Engineer: The target is a type I restriction endonuclease from Bacillota, possibly just one domain: MELQEKMYQLRERIKSLKDNIETEEATKQSFILPFFQVLGYDVFNPLEFVPEFTADVGIKKHEKVDYAILRDGQPIILIEAKSCNEKLEKHDSQLFRYFGTTKSRFAILTNGIEYKFYSDLDQPNVMDSKPFYILNME

The starting design is a 70-residue minibinder: MDLSLEELARAALSSDDPFIIVYLIFRYFEELFRFRRRRRRRGRRYDRRLEREYRSLVRFFRRRARRARR

Where do they meet?

Analyst: The binder's second helix lies across a hydrophobic target surface that includes L39, F106, F117 and L135, with Y41 and R71 alongside. Its third helix runs past the target's R105, L121, F132 and Y133. All structures and outcomes here come from computer prediction, with nothing measured at the bench.

Engineer: Binder F29, in the second helix, rests against the target's R105, F106 and F132. What does F29->N do?

Analyst: The ranking hardly moves, so F29 stays. Asparagine keeps contact with F106 and hydrogen-bonds to the backbone of target I76, perhaps compensating for the lost ring.

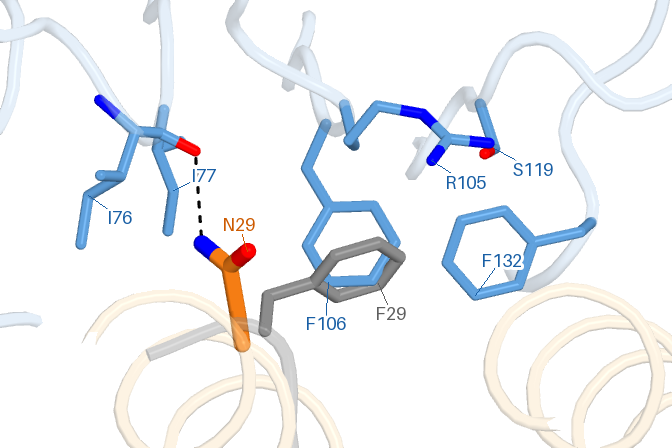
F29->N near target I76, R105 and F106, with the old side chain gray, the new one orange and target residues blue. Only one of the repeated predictions is pictured each time, with dashes for its possible hydrogen bonds; the text follows the consensus of the predictions, so the two can differ.

Engineer: Binder D17, in a loop, hydrogen-bonds to target Q4, and E51, in the third helix, forms a salt bridge with target R105. What about D17->L with E51->I?

Analyst: That variant ranks far lower and is dropped. It has no reliable predicted placement. Neither hydrophobic replacement can make the old polar interaction, though either loss could be responsible.

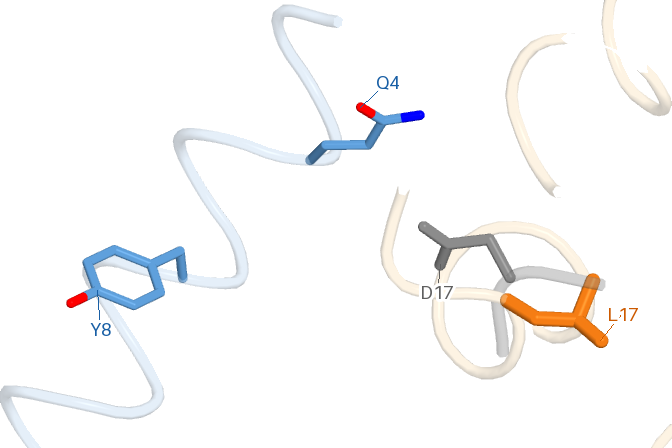
D17->L beside target Q4 and Y8.

Engineer: And F33->H? That second-helix phenylalanine touches target R71, Q74 and I76.

Analyst: It ranks higher and becomes the running best. Histidine still meets R71 and I76 and adds a hydrogen bond to target D72. A polar ring probably suits this charged edge better.

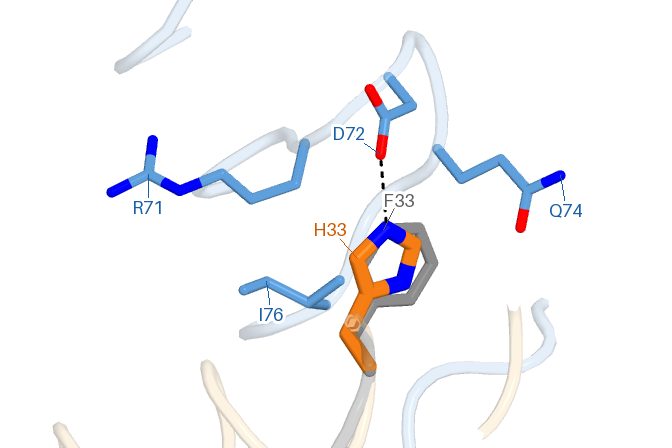
F33->H among target R71, D72, Q74 and I76.

Engineer: In the same helix, F19 touches target M7, Y8, R11, L135 and M137, while I25 touches F106, F132 and Y133. Binder E30 bonds with target Y41 and R71 and contacts I76. How do F19->M, I25->K and E30->D fare?

Analyst: Far lower, with no dependable docking, so none is kept. Lysine would put charge among aromatic rings, and aspartate may be too short for glutamate's partners, but the causes can't be separated.

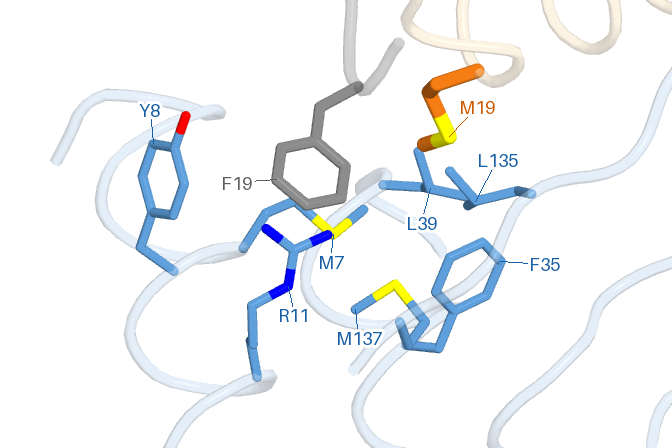
F19->M overlaid on the earlier design's pose, near target M7, Y8 and L135.

Engineer: Take F19->Y, R55->F and A65->I. In the third helix, R55 hydrogen-bonds to the backbone of target L121, and A65 touches target Y133.

Analyst: They rank level with the running best, which stands. Tyrosine keeps most of F19's contacts, phenylalanine finds no stable partner, and isoleucine only grazes target F132 and Y133. R55's bond may be dispensable.

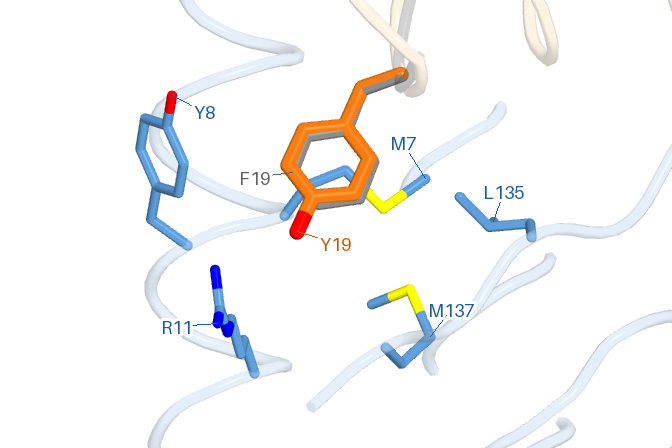
F19->Y beside target M7, Y8, L135 and M137.

Engineer: Binder V58 sits against target L121 and F132. What if V58->L comes with A65->Q, next to target Y133?

Analyst: The pair ranks higher, and both are carried forward. Leucine keeps valine's partners and may fill the space more fully. Glutamine touches target Y133 and I134 and hydrogen-bonds to the I134 backbone. Either change could account for the gain.

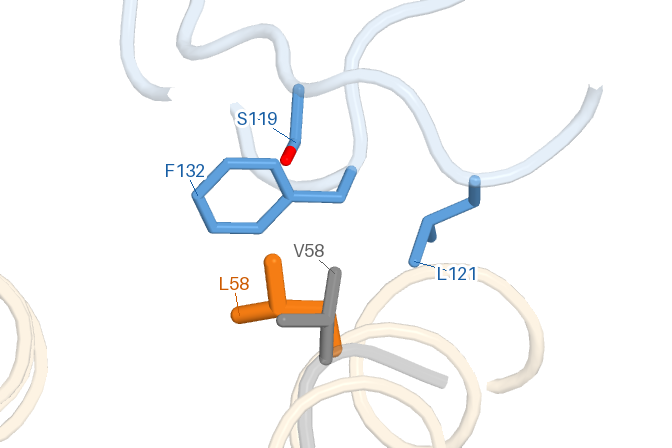
V58->L with target S119, L121 and F132.

Engineer: What about F19->L alone, where the ring spans target M7, Y8, R11, L135 and M137?

Analyst: The rank is essentially unchanged, and it isn't adopted. Leucine reaches only M7 and L135, suggesting that the ring's wider contacts add little.

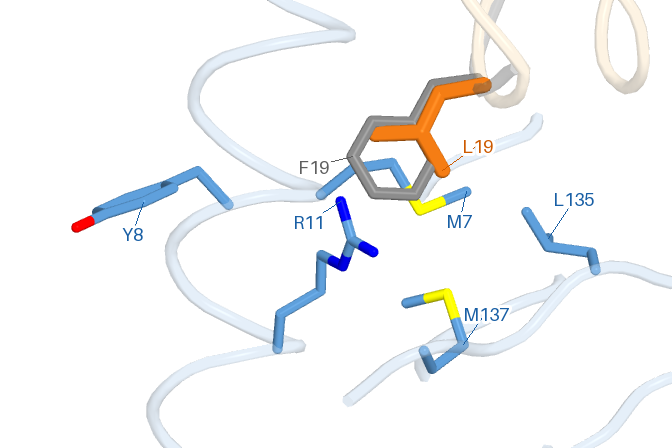
F19->L near target M7 and L135.

Engineer: Binder Y54, in the third helix, leans on target R105 and hydrogen-bonds to S119 and D120. How does Y54->D do?

Analyst: It ranks lower, so tyrosine remains. Aspartate gains a salt bridge with R105 but loses both hydrogen bonds. A short, charged side chain may be a poor substitute for a ring here, particularly near acidic D120.

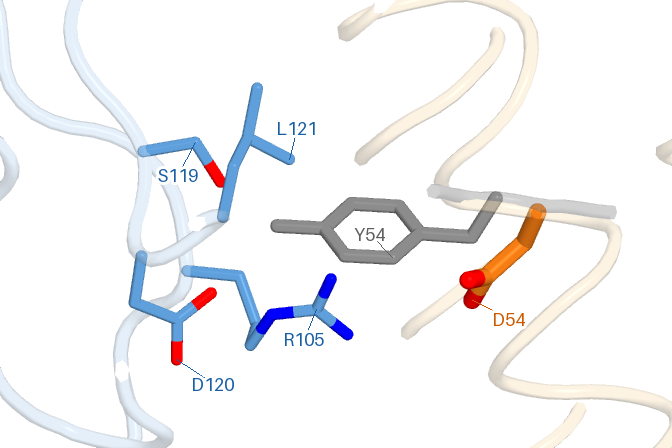
Y54->D near target R105, S119 and D120.

Engineer: Suppose F19->M, at the patch around target M7, is paired with R69->A. That arginine, near the binder's end, just brushes target E114 and I134.

Analyst: This ties with the running best and is set aside. Methionine touches only M7, and alanine makes no lasting contact. Since F19->M is tolerated here, I25->K or E30->D more likely caused the earlier collapse.

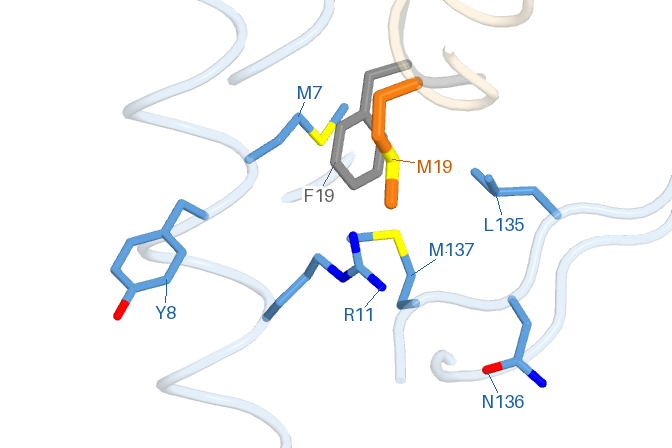
F19->M with target M7, Y8 and L135.

Engineer: Binder I25 contacts target F106 and F132, E30 bonds with target Y41 and R71, and R59 hydrogen-bonds to the target's L121 backbone. What follows from I25->Y, E30->K and R59->E?

Analyst: The variant ranks far lower, without a trustworthy binding position, and is discarded. Lysine would face positive R71, and tyrosine could crowd the target's rings. Both variants altering positions 25 and 30 fare badly, though neither isolates one.

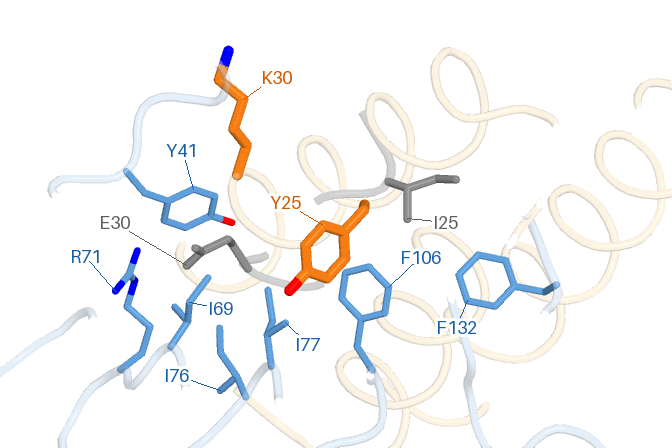
E30->K and I25->Y overlaid on the earlier design's pose, near target Y41, R71, F106 and F132.

Engineer: How about Y54->F, R55->K and R59->I? The tyrosine meets target R105, S119 and D120, and both arginines bond to the target's L121 backbone.

Analyst: There's no real shift in rank, and nothing is kept. Phenylalanine has no persistent contact, lysine preserves the backbone bond, and isoleucine skims L121. Y54's hydrogen bonds therefore seem optional, so the aspartate's trouble may have been its charge or size.

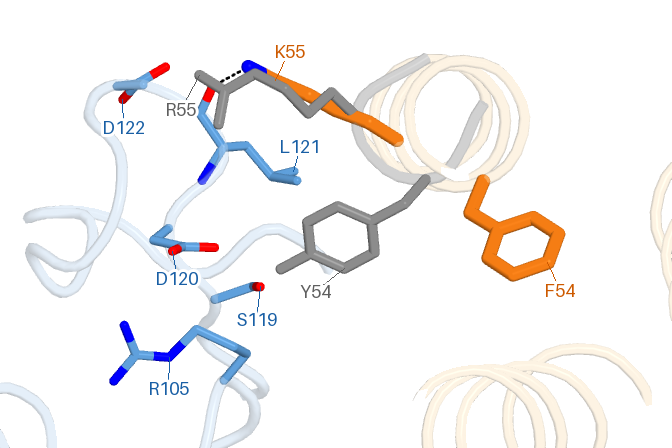
R55->K and Y54->F near target R105, D120 and L121.

Engineer: In the second helix, I21 touches target Y133, and V22 touches target F117, Y133 and L135. What do I21->V and V22->F give?

Analyst: A lower rank, leaving the running best in place. Valine still meets Y133, while phenylalanine additionally reaches target F35 and L39. Binder I25 loses target F106, however, so the larger ring may nudge the helix out of position.

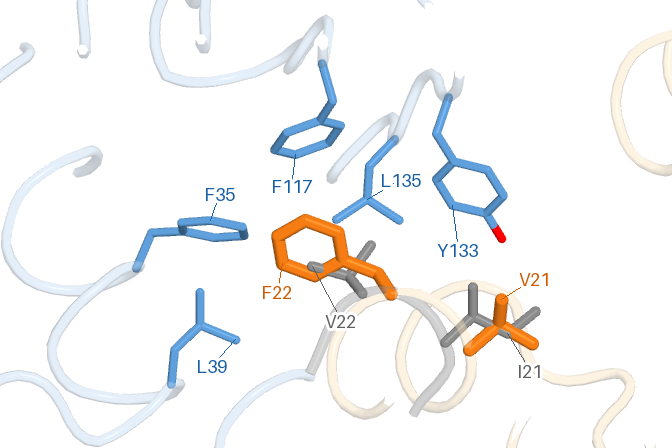
V22->F and I21->V among target F35, L39, F117, Y133 and L135.

Engineer: Binder L32, also in the second helix, has no regular partner on the target. And L32->W?

Analyst: That ranks higher and takes over as the running best. Tryptophan lies against target R105, plausibly through the attraction between an aromatic face and a positive charge. Binder F29 also gains target I76 and I77, although H33 loses its bond to target D72.

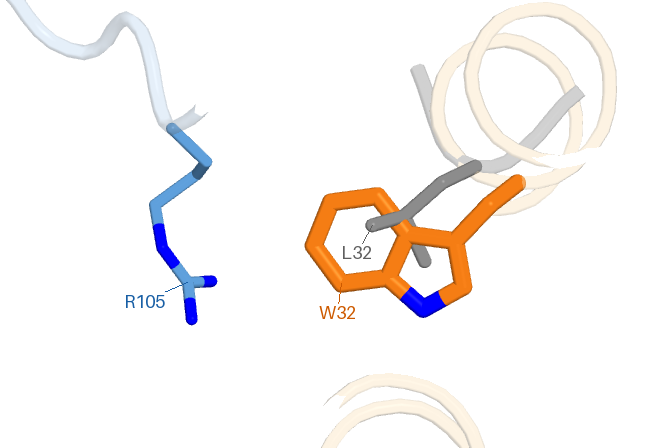
L32->W beside target R105.

Engineer: Binder Y23 contacts target L3 and L39, while R69 now has no consistent contact. Where do Y23->L and R69->Y land?

Analyst: Lower, so both are left behind. Leucine keeps the same partners, and the new tyrosine only brushes target I134. Binder R27 loses a hydrogen bond to target Y41, but the contacts offer no clear explanation.

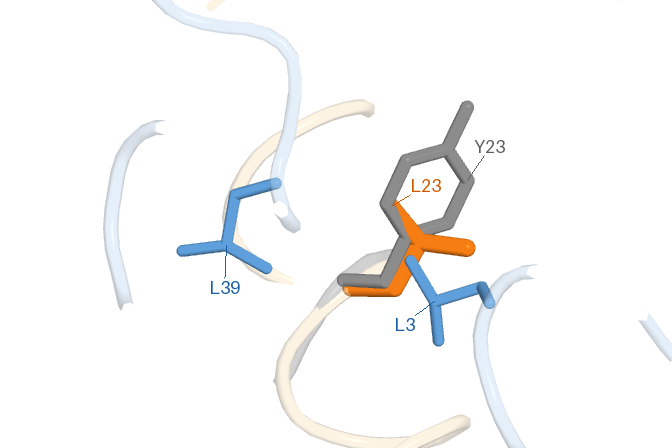
Y23->L with target L3 and L39.

Engineer: Binder L58 sits against target L121 and F132, and R59 bonds to the L121 backbone. What happens with L58->A and R59->L?

Analyst: They rank far lower and aren't retained. Alanine keeps both neighbours with much less bulk, and leucine touches L121 without the bond. Because isoleucine was tolerated at 59, underfilling position 58 is the likelier cause.

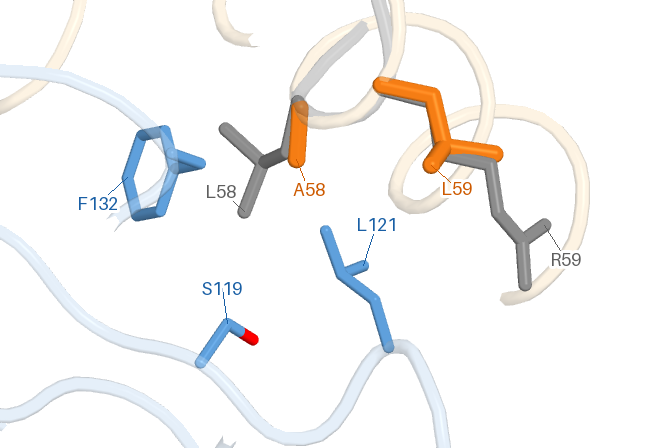
L58->A and R59->L near target L121 and F132.

Engineer: And L58->I with R62->M? Both old residues touch target L121 and F132. R62 also forms a salt bridge with target D122 and a backbone hydrogen bond with F132.

Analyst: The combination ranks far lower, and the running best holds. Isoleucine keeps leucine's partners, while methionine retains only side-chain contact with F132. The lost salt bridge may matter, as may isoleucine's branching close to the backbone.

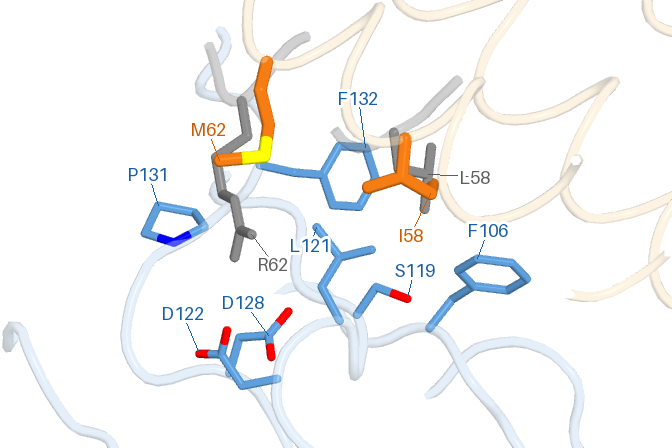
R62->M and L58->I near target L121, D122 and F132.

Engineer: Consider F19->G, F26->L and F61->I. F19 covers the patch around target M7, and F61 touches target Y133. F26, in the second helix, contacts target F36, L39, Y41, I77, F106, I108 and F117.

Analyst: This variant ranks higher, and all three changes are kept. Glycine is only faintly in touch, leucine meets just F106, and isoleucine stays on Y133. Binder I25 regains target F106, and E30 regains target I76. Smaller side chains might let the helices settle better, but the contacts don't explain the gain or single out one change.

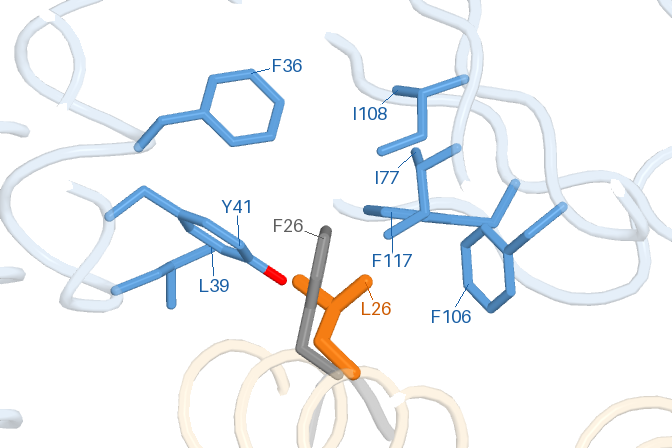
F26->L among target L39, Y41, I77, F106 and F117.

Engineer: Which design comes out best overall?

Analyst: That last one, combining F19->G, F26->L, L32->W, F33->H, V58->L, F61->I and A65->Q. It ranks far higher than the start, with a confidently predicted interface: MDLSLEELARAALSSDDPGIIVYLILRYFEEWHRFRRRRRRRGRRYDRRLEREYRSLLRFIRRRQRRARR

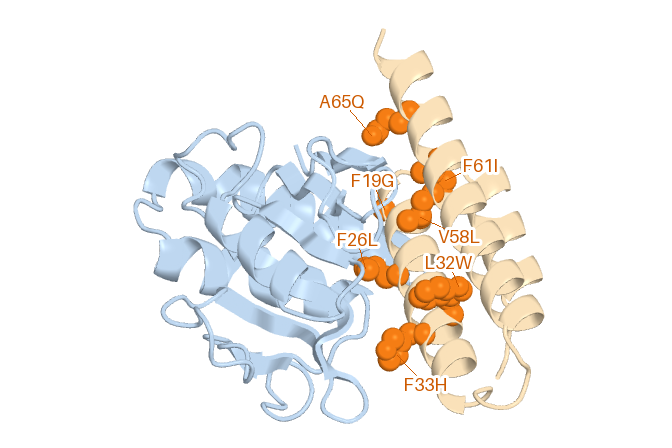
The final complex, with the target pale blue, the binder pale orange and side chains that differ from the start as orange spheres.

Engineer: So what does this target want from a binder?

Analyst: The predictions favor moderately sized hydrophobic side chains at the centre: binder V22, I25 and L26 over target F117, L135 and F106, and L58 against target L121 and F132. Around the rim, they favor tryptophan at 32 for target R105 and histidine at 33 near target R71 and D72. Glutamine at 65, reaching the target's I134 backbone, arrived with L58 and shares the credit.

They also support keeping binder D17, E30, E51 and R62, paired respectively with target Q4, R71, R105 and D122, along with Y23, although each was only changed alongside other residues. Position 19 appears permissive.

They disfavor aspartate at 54 and, less certainly, a bulky ring at 22, lysine or tyrosine at 25, and alanine or isoleucine at 58. Extra contacts alone don't guarantee stronger predicted binding here.